Target, a clan AA aspartic protease from Bacteroidales: MGMTKSVKFKIVDFSEDGYHWLIECHLNGNGFYLVLDTGASRTVIDKNILGDIELEQHPNSLVLGFNSQTDSVSTATLKSFYIGNVEINNFQVAVSDLSFLSSSYYEISGVKIGGVLGCDFLMNYVTSINIKRQRINFKNIGE

Starting minibinder, 65 residues: HKKWEVLLLMRVRAKGKSPIYLMVFVDIEVEDSGGNEELNEKKAVAKAKKIREEMKKEIERILNQ

The site centred on target residues N60 to F66, where the binder's first strand paired through backbone hydrogen bonds. The second strand lay against target residues including R42, V44, L101 and V116, and the helix covered the target's L64 and T70. All structures and binding effects here were computed, not measured, however plausible they look.

Design 1 made the mutation A48E in the binder's helix, where alanine had grazed target L64. The predicted outcome for binding was a decline. No reliable pose emerged, but a long, charged side chain probably fitted poorly beside that leucine.

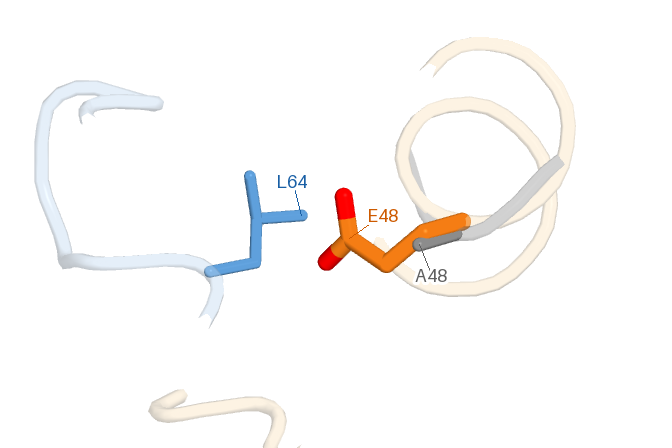
A48E laid onto the earlier pose, with the old side chain gray, the new one orange and target L64 blue. Here and below, any dashes link polar atoms that lie close in one sampled model; a bond that most other predictions lack is treated as absent in the text.

Design 2 was L9F, at a first-strand leucine that rested on target V63, G65 and F66. By the model's reckoning, it bound about as well as the incumbent, the best design so far, and was not kept. Phenylalanine preserved those contacts and the backbone bond to target L64, and also reached target L98 and L101. Leucine apparently supplied enough hydrophobic surface already.

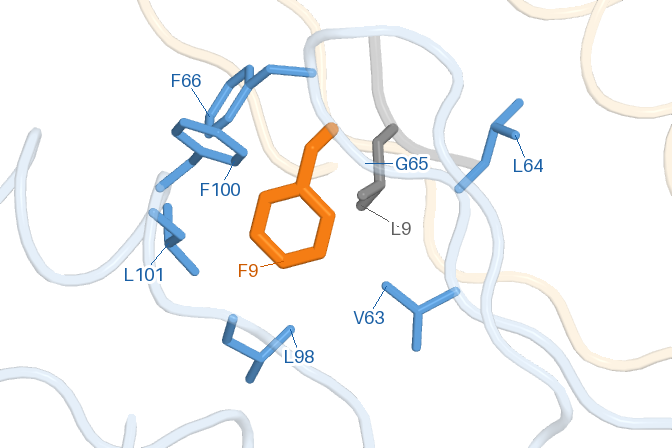
L9F among target V63 to F66, L98, F100 and L101.

Design 3 introduced M10Y in the first strand, where methionine had brushed target F66. The mutation weakened predicted binding. The complex could not be placed with confidence, so contacts offered no explanation.

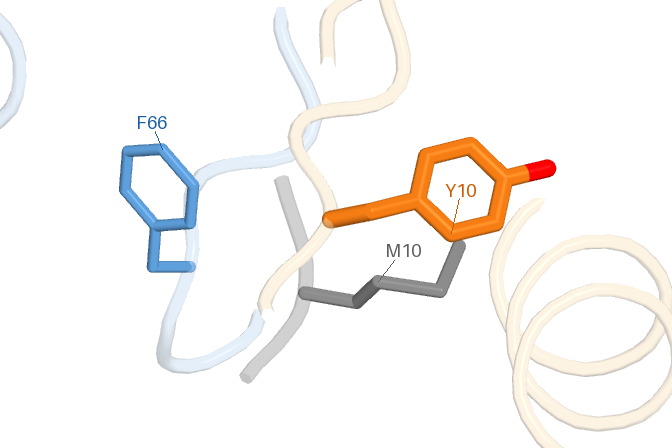
M10Y beside target F66.

Design 4, R11F, replaced the next binder residue, also in marginal contact with target F66. Predicted binding went down. The pose was uncertain, and there was no sign that an aromatic ring here could profit from the target's nearby phenylalanine.

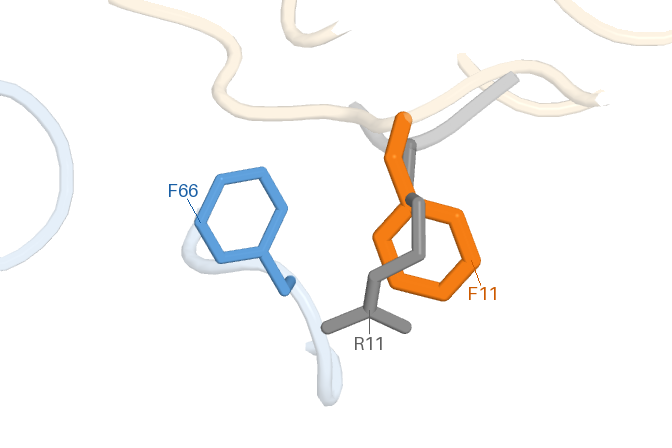
R11F laid onto the earlier pose, with target F66.

Design 5 changed a first-strand valine that sat on target L62: V6E. The computed outcome was a decline in binding. No dependable pose was found; presumably a carboxylate made a poor partner for leucine, and glutamate also favors strands less than valine does.

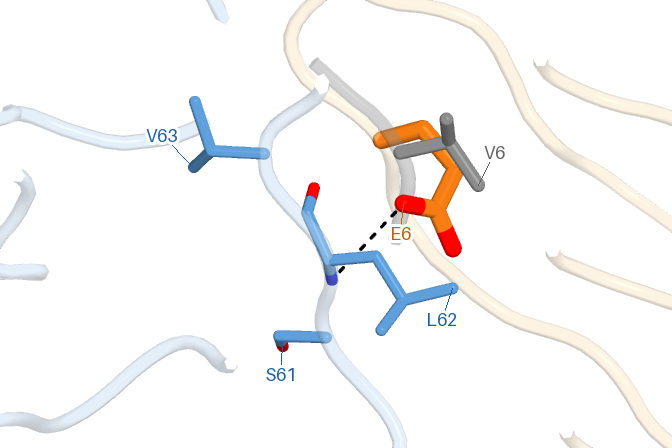
V6E with target S61, L62 and V63.

Design 6 was F25W in the second strand, where phenylalanine had lain against target A40, R42 and V44. The model rated it a stronger binder, and it became the incumbent. Tryptophan stayed on target R42 and traded the other contacts for V73 and A94, suggesting that the larger ring reached further across this largely nonpolar patch. Binder R11 also settled onto target F66, and binder Y21 onto target L101.

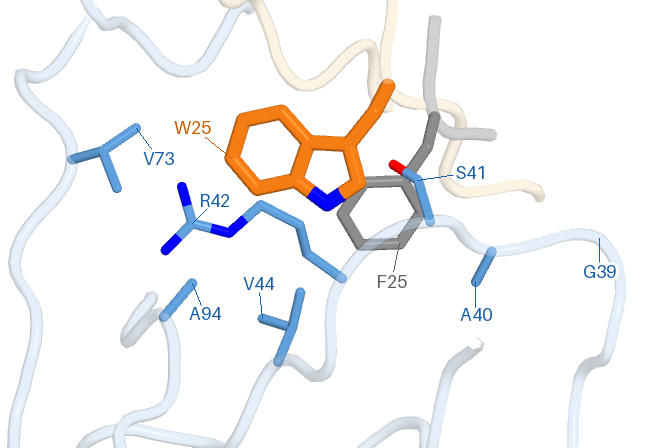
F25W with target G39 to R42, V44, V73 and A94.

Design 7 introduced L7E. This first-strand leucine had touched target V44 and V63 while its backbone bonded to target L62 and L64. The mutation greatly weakened predicted binding and left no trustworthy pose. Burying a charge against valines in the middle of the strand pairing was the likely cost.

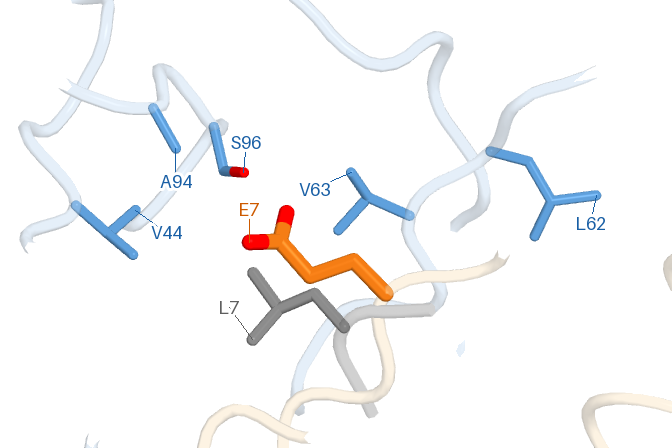
L7E with target V44, L62, V63, A94 and S96.

Design 8, M23F, replaced a second-strand methionine that contacted target L98, L101 and V116. Predicted binding went up, and M23F joined F25W in the incumbent. The ring met target H20, L101 and V116, perhaps filling this hydrophobic area better than flexible methionine. Binder R11 and Y21 also gained hydrogen bonds to target S104, and binder K17 came against target D17.

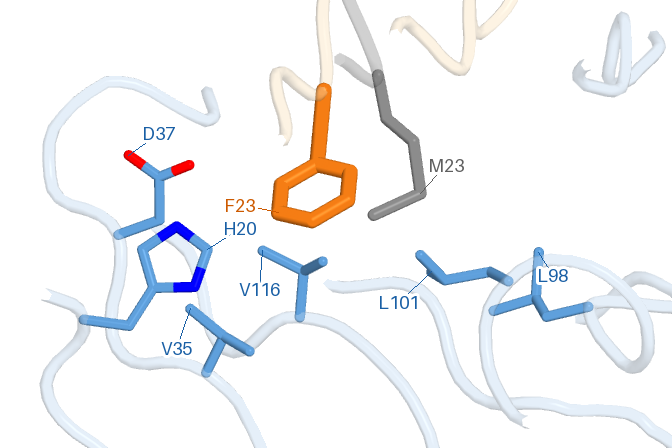
M23F with target H20, V35, D37, L98, L101 and V116.

Design 9 changed a helix valine that leaned on target T70: V45S. The predicted outcome was a decline in binding, so the incumbent stood. Serine only skimmed target L62 and T70. Binder F23 gained target L98, but the hydrogen bonds to target S104 disappeared, as did binder Y21's contact with target Y105. Either the smaller side chain or those distant losses could have been responsible.

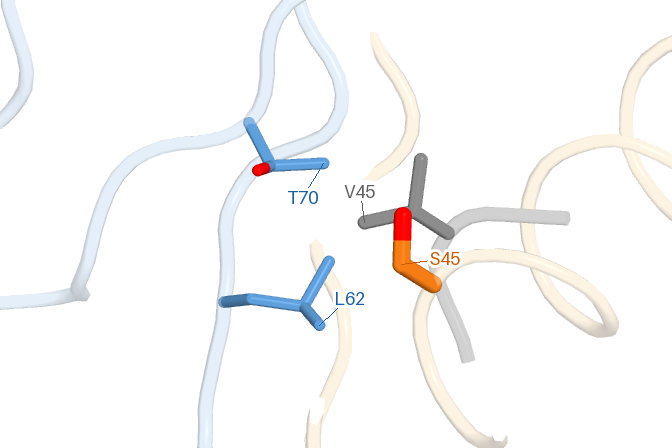
V45S near target L62 and T70.

Design 10 was K2D+E5Y in the first strand. Binder K2 had just reached target N60, while binder E5 formed a salt bridge with target R42. By the model's reckoning, the pair bound more weakly than the incumbent. The aspartate hydrogen-bonded to target N60, and the tyrosine kept the backbone pairing but could not form the salt bridge. That loss was a plausible cause, though neither mutation was tested alone.

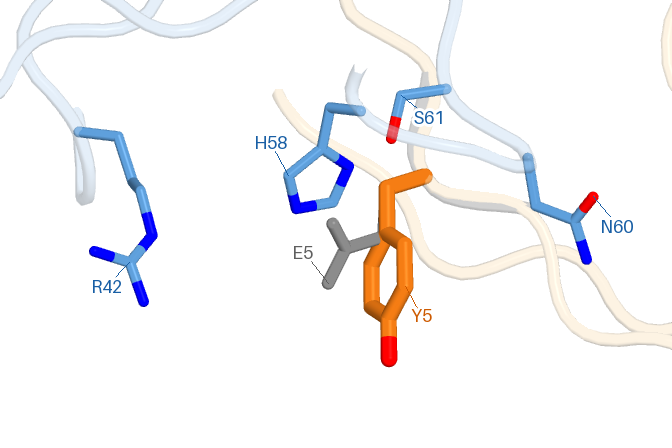
E5Y with target R42, H58, N60 and S61.

Design 11 introduced R11Q+V45S. Binder R11 had rested on target F66 and hydrogen-bonded to target S104, and binder V45 had touched target T70. The pair strengthened predicted binding, and both mutations entered the incumbent. The new side chains made only light contact, glutamine with target F66 and F100, serine with target L62 and T70. Elsewhere, binder S18 gained a hydrogen bond to target D17, and binder Y21 and F23 reached target F100 and V44 respectively, although other contacts lapsed. Since V45S alone had fared worse, R11Q probably supplied the benefit, at least alongside serine, perhaps by letting the loop and second strand resettle.

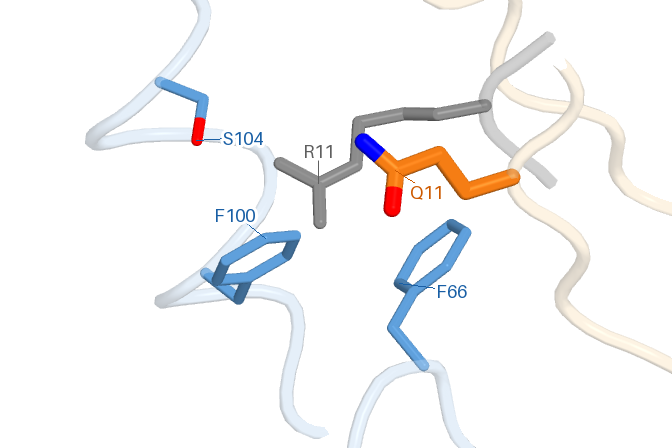
R11Q with target F66, F100 and S104.

Design 12 was V6A+R52N. Binder V6 had sat on target L62, while R52, in the binder's helix, lay on target L64 and hydrogen-bonded to the backbone of target L64 and G65. Predicted binding went down sharply. Both replacements still touched their leucines, but the arginine's hydrogen bonds were gone, and binder A48 lost target L64. Asparagine was probably too short to reach that backbone, although alanine's smaller surface may also have mattered.

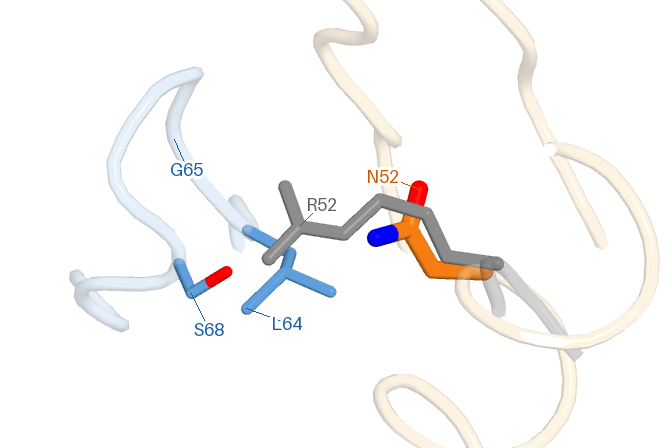
R52N with target L64, G65 and S68.

Design 13 made the changes K17R+A44S. The loop lysine had grazed target E16 and D17, and the helix alanine had grazed target L62. The computed outcome was a steep decline in binding. With no reliable pose, the effect of these mild-looking mutations could be neither explained nor assigned to one of them.

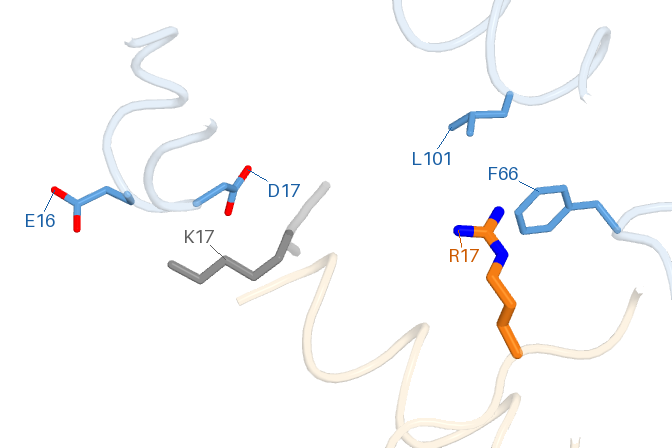
K17R laid onto the earlier pose, with target E16, D17, F66 and L101.

Design 14 was W4Y+V6L in the first strand, where tryptophan had covered target N60 and S61, and valine target L62. The model rated it a far weaker binder than the incumbent and could not place it confidently. A smaller ring, or the loss of a strand-favoring β-branched residue, might have loosened this end of the pairing.

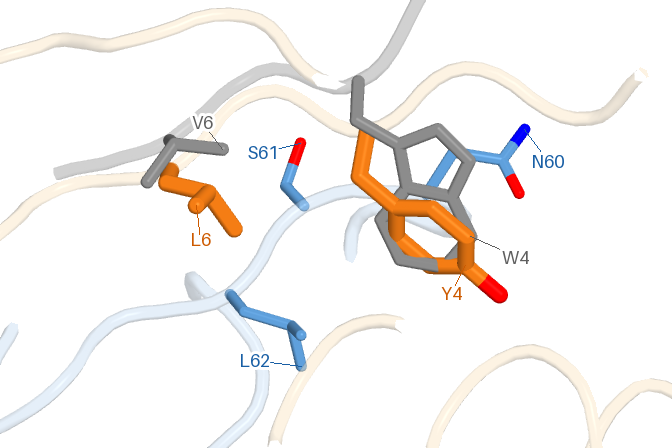
W4Y+V6L with target N60, S61 and L62.

Design 15 introduced W25D. In the incumbent, this tryptophan spanned target S41, R42, V44, V73 and A94 and hydrogen-bonded to the backbone of target R42. The mutation severely weakened predicted binding. Aspartate retained only target S41, while binder F23 lost target L98 and binder A48 lost target L64. Together with F25W, this suggested that the patch rewarded a broad ring, which a small acid could not replace even near an arginine.

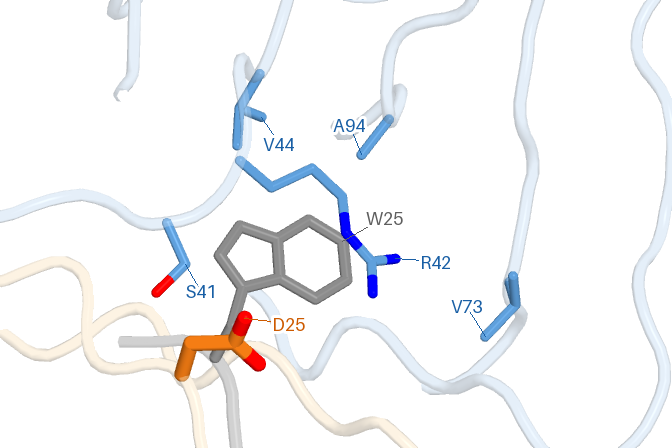
W25D with target S41, R42, V44, V73 and A94.

Design 16, K17Y, replaced the loop lysine at the fringe of target E16 and D17. Predicted binding went down. Tyrosine just brushed target D17; binder Y21 gained target S104, and binder W25 lost target S41. Removing a positive charge near acidic residues may have hurt, though keeping the charge had not been enough in K17R+A44S.

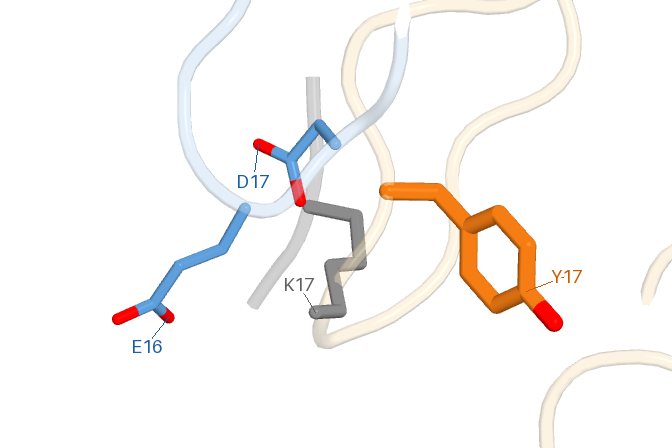
K17Y near target E16 and D17.

Design 17 made the changes E5T+E37Y. Binder E5 had held the salt bridge to target R42 and backbone bonds to target N60 and L62, while E37, in the binder's helix, scarcely met target N60. The predicted outcome was a large decline in binding, with no dependable pose. Loss of the salt bridge was again a suspect, but the mutations were not separated.

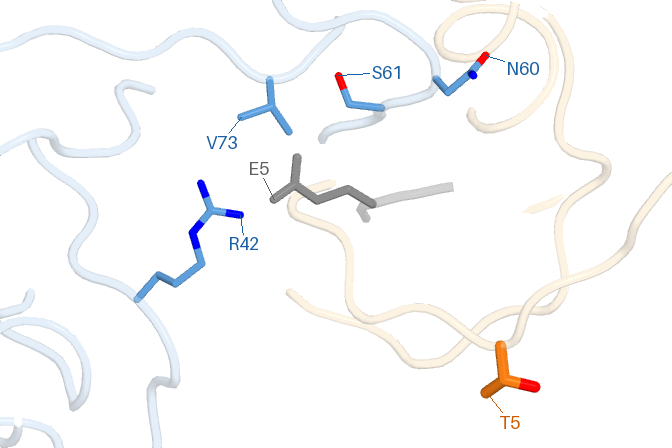
E5T laid onto the earlier pose, with target R42, N60, S61 and V73.

The best overall was design 11, carrying R11Q+M23F+F25W+V45S. Its interface was modelled with confidence, and its predicted binding was far better than that of the start.

Final sequence: HKKWEVLLLMQVRAKGKSPIYLFVWVDIEVEDSGGNEELNEKKASAKAKKIREEMKKEIERILNQ

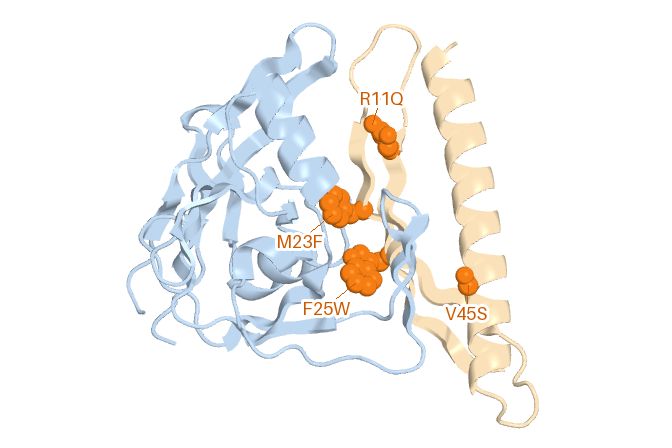
The final complex, with the target pale blue, the binder pale orange and side chains that differ from the start as orange spheres.

Against this target, the predictions favored a binder strand paired with the backbone of target N60, L62 and L64, carrying tryptophan at position 4 and hydrophobic side chains at 6 to 9. Leucine and phenylalanine served about equally at 9. On the second strand they favored large aromatics: F23 against target V44, F66, L98, L101 and V116, and W25 across target S41, R42, V44, V73 and A94. Binder Y21 covered target F66, F100 and L101 but was never varied. At binder position 11, glutamine was preferred to arginine when position 45 was serine.

The predictions also supported keeping binder E5 opposite target R42 and binder R52 on the backbone of target L64 and G65, although that evidence came only from paired mutations. They disfavored acidic side chains at the binder's packing positions 6, 7, 25 and 48, most strongly at 7 and 25. They also disfavored the aromatics tried at the lightly engaged positions 10, 11 and 17: larger rings helped only where the binder already lay against hydrophobic target surface.